Shaping a nanobody against Acinetobacter NADPH-dependent 7-cyano-7-deazaguanine reductase

We begin with a nanobody of 125 residues that rests against the strands of its target, using its framework as well as its CDR loops. The target is NADPH-dependent 7-cyano-7-deazaguanine reductase from Acinetobacter, or possibly one domain of it.

Here is the target: MNEEEQVLKFIDPNNIVVTLKTTNNFETAELTDQRGIVYYLKRVKTKNGIRLENGNTSIHFNSGSGILKIGQGRPIKVIEVKS

Here is the starting nanobody: EVQLVESGGGLVQPGGSLRLSCAASRFIFSNFDMYWVRQAPGKGLEWVSEINPDGSTKKYPDSVKGRFTISRDNAKNTLYLQMNSLRPEDTAVYYCAAFRYIYDGDGLSPLKDYRGQGTLVTVSS

Nothing here is measured in a lab: every structure and every outcome is a computed prediction. Numbering is sequential along each chain and follows no antibody scheme.

On the binder, D33 in CDR1 and E50 in CDR2 form salt bridges with target K77. Binder Y35, V37 and W47 gather around target I79. In CDR3, F99 and Y101 lie against target I67 and K77, P110 sits on the strands around target H60 and G66, and D113 hydrogen bonds to target S65. Each candidate is compared with the best design so far, which I call the parent, and all mutations are in the binder.

The first candidate carries D104E and K112S, and the way I see it, the prediction is a large loss for binding. In the parent, these CDR3 residues only graze the target, D104 at K47 and K112 at N62 and S63. The mutant cannot be placed with confidence, and such light contacts don't explain why.

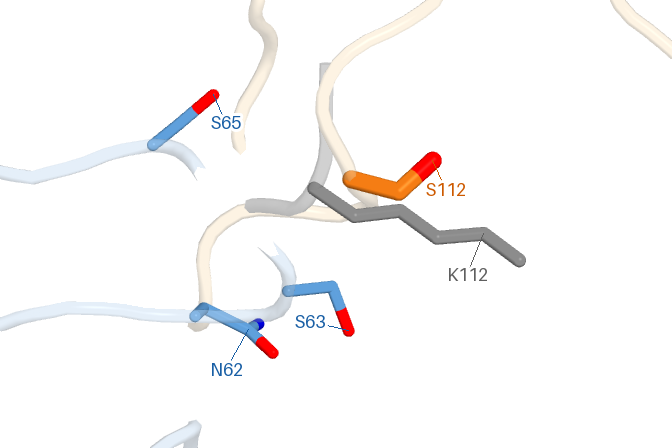
K112S is laid onto the parent's pose near target N62, S63 and S65, with the old side chain gray, the new one orange and target residues blue. Each close-up shows one of several predicted models, with close polar atoms joined by dashes; the text follows the consensus of the predictions, so the two can differ.

When F99P and R100G enter CDR3, the complex is predicted to be weaker. Binder R100 has no stable contact, but F99 covers target S65, I67 and K77. No reliable pose emerges. Proline removes the aromatic ring and restricts the backbone, while glycine loosens it, so either could unsettle the loop.

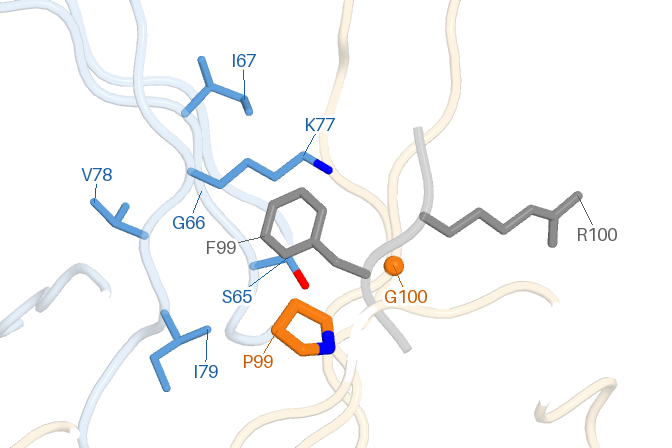
F99P and R100G appear with target S65 to I67 and K77 to I79.

Taken together, P110T and K112T may well tighten binding, according to the prediction. Binder T110 gives up the proline's packing and just brushes target K47, N48 and H60, while T112 makes no lasting contact. The gain appears elsewhere: binder Y101 leaves target K77, settles against H60, and hydrogen bonds to R51 and H60. I suspect that releasing the proline's constraint lets CDR3 rearrange, though I can't separate the mutations. This becomes the parent.

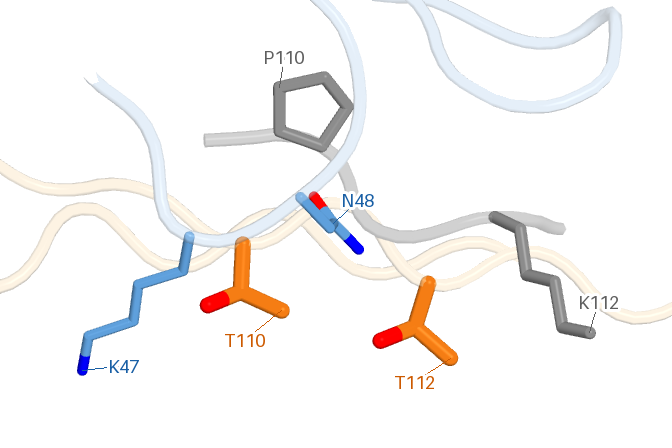
P110T and K112T are shown near target K47 and N48, with the old binder laid onto the new pose.

I read L108T with L111Q as a predicted loss. Binder L108 lies along the target loop from K45 to K47, which the smaller threonine hardly reaches. Binder L111 nestles against target H60, S65 and G66, with a backbone hydrogen bond to N48; glutamine trades all that for a hydrogen bond to the backbone of S65. Binder Y101 also loses its hydrogen bonds, so the new polar contact seems poor compensation.

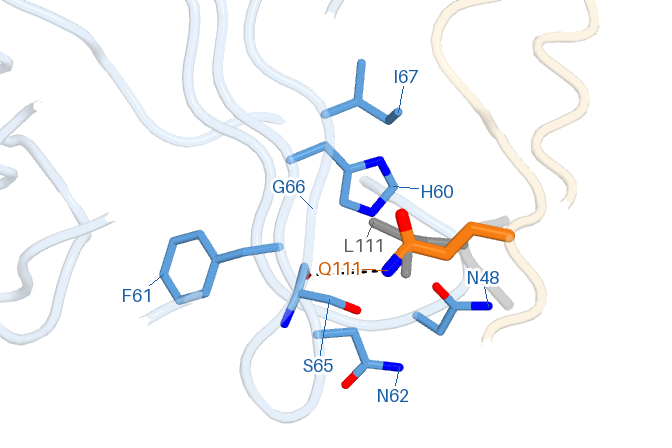
L111Q is shown among target N48, H60 to N62 and S65 to I67.

With F99L, Y101H and S109G, the modelled complex is much weaker. Binder F99 covers target G66, I67 and K77, Y101 bonds to R51 and H60, and S109 bonds to H60 and the backbone of K47. The new arrangement is uncertain, but leucine lacks the flat ring, histidine has less reach, and glycine has no hydroxyl. Any of these could matter.

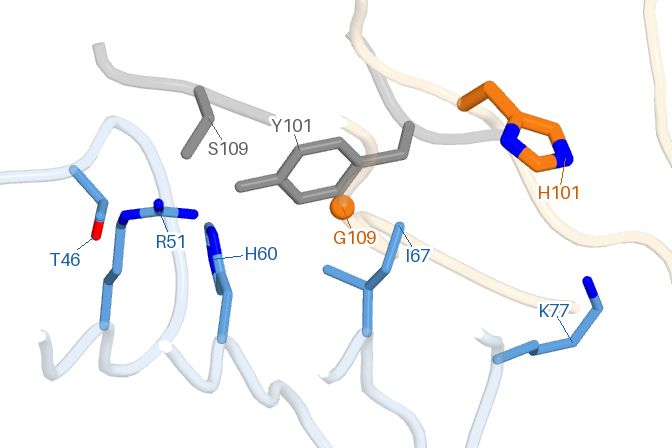
S109G and Y101H are laid onto the parent's pose beside target T46, R51, H60, I67 and K77.

The candidate with Y101V, D104K and G107F is expected to bind far less tightly than the parent. It has no dependable pose, so I reason from the old contacts. Valine cannot supply the tyrosine's hydrogen bonds. Binder D104 forms a salt bridge with target K47 in this parent, and lysine would bring like charges together. Phenylalanine adds bulk where glycine has no regular partner.

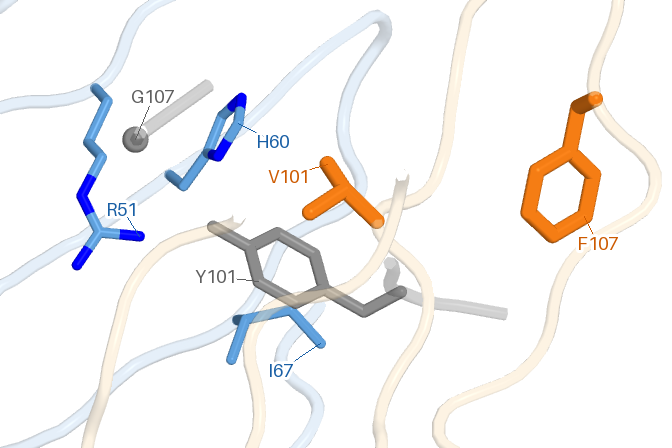
Y101V and G107F are drawn with target R51, H60 and I67.

To my eye, Y35Q with L111Y is a heavy loss in predicted binding. Binder Y35 rests on target K77 and I79, and L111 fits against H60, S65 and G66. The mutant's placement is unresolved. Perhaps glutamine takes away useful aromatic surface, or tyrosine is too bulky for the leucine's place.

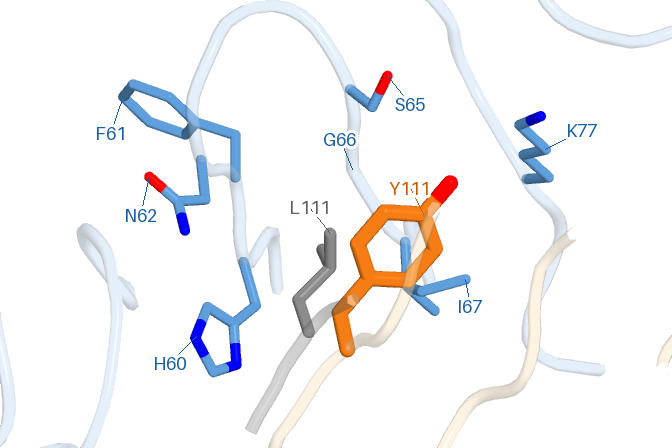
L111Y is shown with target H60 to N62, S65 to I67 and K77.

Once D104G and S109T are introduced, the computed complex is far weaker. The binder adopts a different pose. Its salt bridge to target K47 is gone, and T109 lies against target S63, where the serine bonded to K47 and H60. These polar links may help hold CDR3 in register.

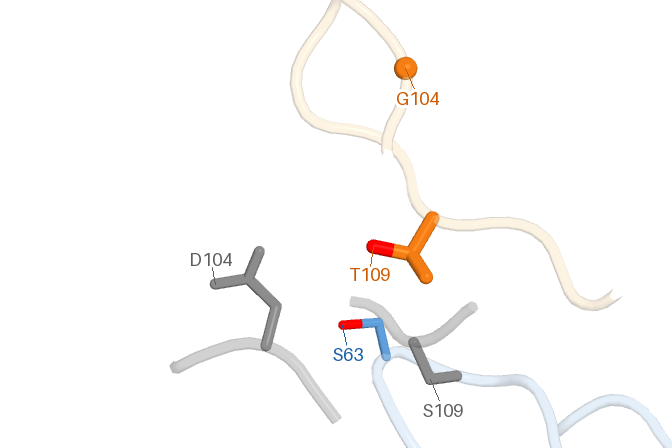
S109T and D104G appear with target S63, with the old binder laid onto the new pose.

As a set, Y35W, Y101S and L111N may well bind much less tightly, the prediction suggests. Tryptophan enlarges the ring beside target K77 and I79, serine probably falls short of R51 and H60, and asparagine puts a polar group where leucine meets H60, S65 and G66. With no trustworthy pose, I can't divide the blame.

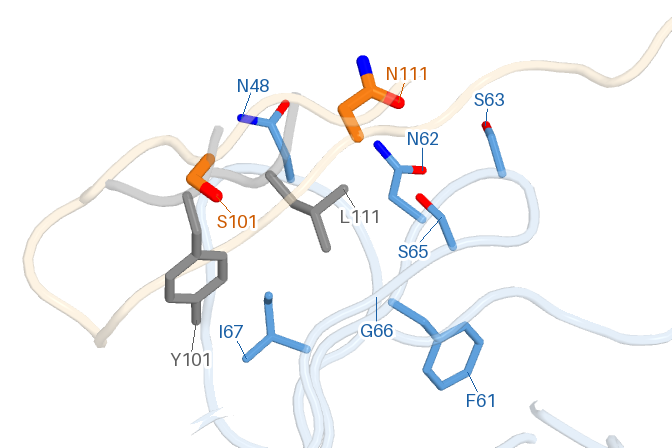
L111N and Y101S are drawn with target N48, F61 to S63 and S65 to I67.

The way I see D33S with Y101H, it is another large predicted loss. Serine removes the charge that pairs with target K77, and histidine replaces the tyrosine that engages R51, H60 and I67. The binder finds no convincing position, plausibly because separate anchors are disturbed at once.

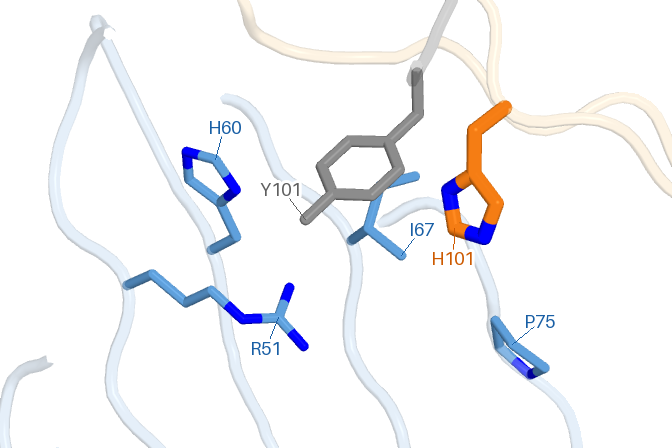
Y101H is shown beside target R51, H60, I67 and P75.

When R100G and T110P go in, the predicted complex is much weaker. Binder R100 has no persistent contact and T110 only skims target K47, N48 and H60, yet the pose becomes uncertain. That points toward loop shape. The starting design does dock with P110, however, so proline alone need not prevent docking.

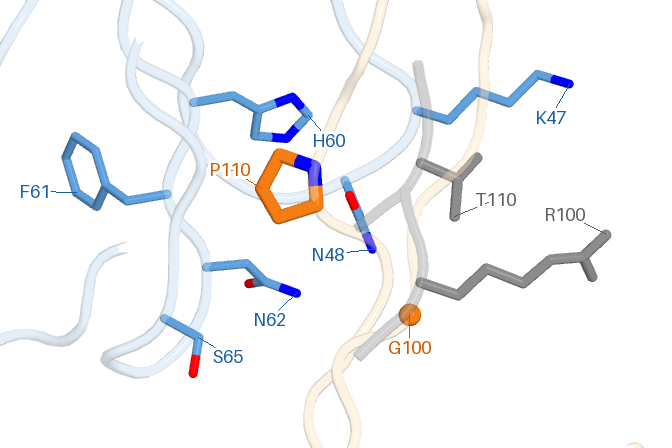
T110P and R100G are laid onto the parent's pose near target K47, N48, H60 to N62 and S65.

The candidate with Y35F and L108Y is expected to bind less tightly than the parent. Binder F35 keeps target I79 but loses K77, and Y108 keeps target K45 and K47 but loses T46. Each ring seems to fit a little less completely than the residue it replaces.

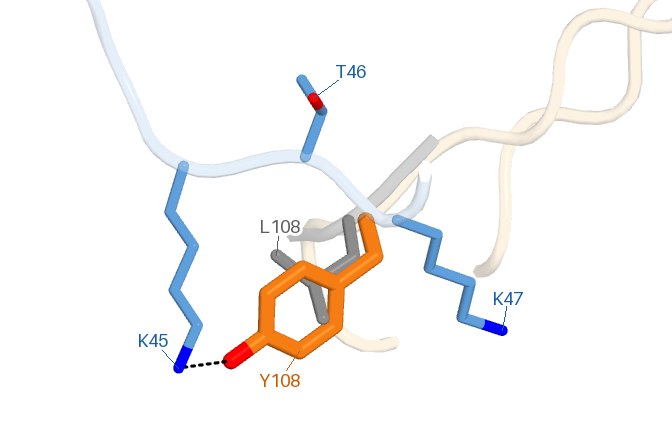
L108Y is shown against target K45, T46 and K47.

I read L108G with D113S as a large gain in predicted binding. Glycine surrenders the leucine's packing and only grazes target K47, but neighbouring binder G107 gains a backbone-to-backbone hydrogen bond with K47. Binder S113 keeps the hydrogen bond to target S65 without pressing against it. Elsewhere, binder E50 gains contact with target P13, and binder S109 loses its bond to target H60. Glycine may allow a backbone shape that leucine, threonine and tyrosine disfavor, and neutral serine may be easier to bury than aspartate. Both mutations carry forward.

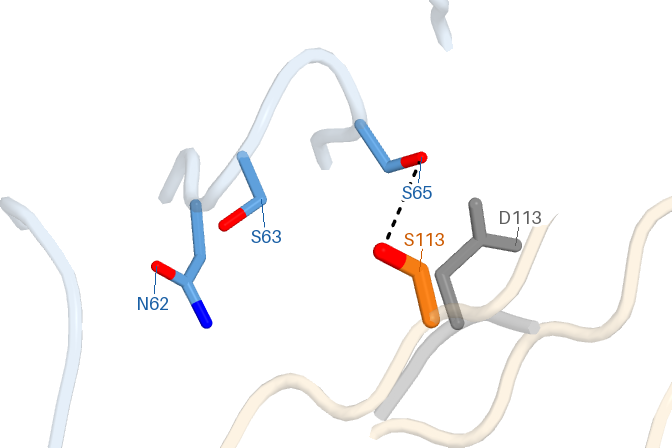
D113S is drawn with target N62, S63 and S65.

With D54S in CDR2 and the reversal S113D, the modelled complex is far weaker. Position 54 stays out of steady contact either way, while D113 again bonds to and presses on target S65. This supports a preference for serine at 113, although D54S could contribute. Notice that more contact need not mean a better design.

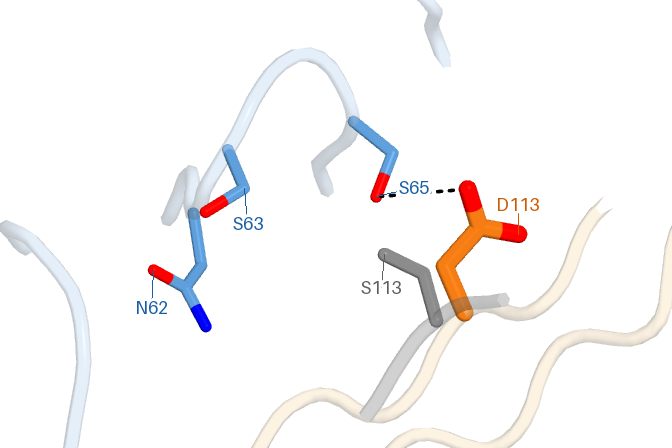
S113D is shown near target N62, S63 and S65.

Taken together, M34L, P53A and G105P may well give tighter binding, by the prediction. They lie in CDR1, CDR2 and CDR3 respectively, and none touches the target consistently before or after, so contacts don't explain the gain. Internal packing or loop shape might. This candidate becomes the parent.

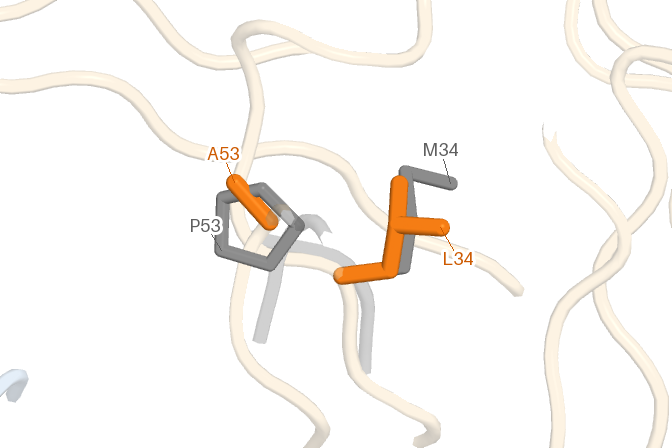
M34L and P53A are shown, with no target residue close enough to draw.

As I see it, F99P, Y101F and T110P amount to a large predicted loss. Binder F99 loses the ring that covers target S65 to I67 and K77, Y101 loses the hydroxyl suited to bonding with R51 and H60, and proline returns to the lightly touching position 110. No pose is convincing, and both lost contacts and a stiffened loop could be responsible.

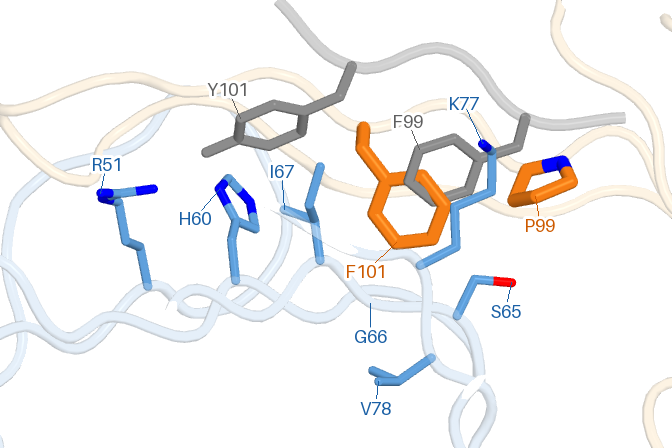
Y101F and F99P are laid onto the parent's pose with target R51, H60, S65 to I67, K77 and V78.

The best design overall therefore carries M34L, P53A, G105P, L108G, P110T, K112T and D113S. Its interface is modelled with confidence, and it is predicted to bind far better than the start.

Here is its sequence: EVQLVESGGGLVQPGGSLRLSCAASRFIFSNFDLYWVRQAPGKGLEWVSEINADGSTKKYPDSVKGRFTISRDNAKNTLYLQMNSLRPEDTAVYYCAAFRYIYDPDGGSTLTSYRGQGTLVTVSS

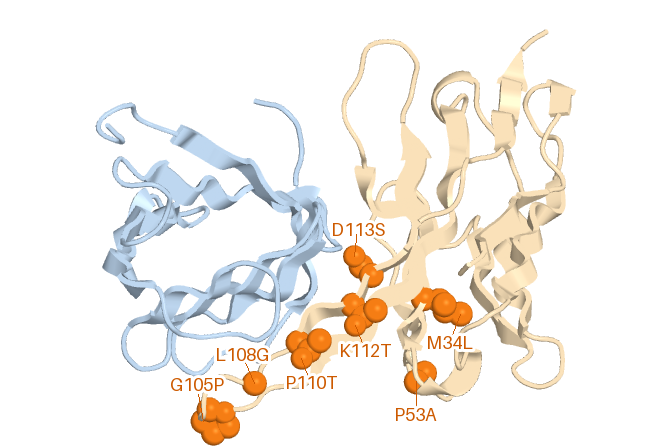
The whole final complex shows the target in pale blue, the binder in pale orange and the side chains that differ from the start as orange spheres.

So what does this target want? The predictions favor acidic side chains at binder 33 and 50 to meet target K77, and a hydrophobic patch of binder Y35, V37, L45 and W47 around target I79, with W47 also reaching I11 to N15. Of these, only 33 and 35 are ever mutated, so the case for the rest is structural.

In CDR3, they favor an aromatic F99 over target I67, a tyrosine at 101 bonding to target R51 and H60, and Y103 against R51. They also favor S109 pairing with the backbone of target K47, a leucine at 111 against target H60 and G66, and a small, neutral serine at 113 beside target S65. Glycine at 108 and threonine at 110 accompany gains despite making little contact.

The predictions disfavor candidates that put proline at 99 or 110, replace Y35 or Y101, make 111 polar or bulky, remove the acid at 33 or 104, or restore it at 113. Because the mutations always come in groups, these are leanings, but they suggest keeping the aromatic and charged anchors while giving CDR3 room to settle around them.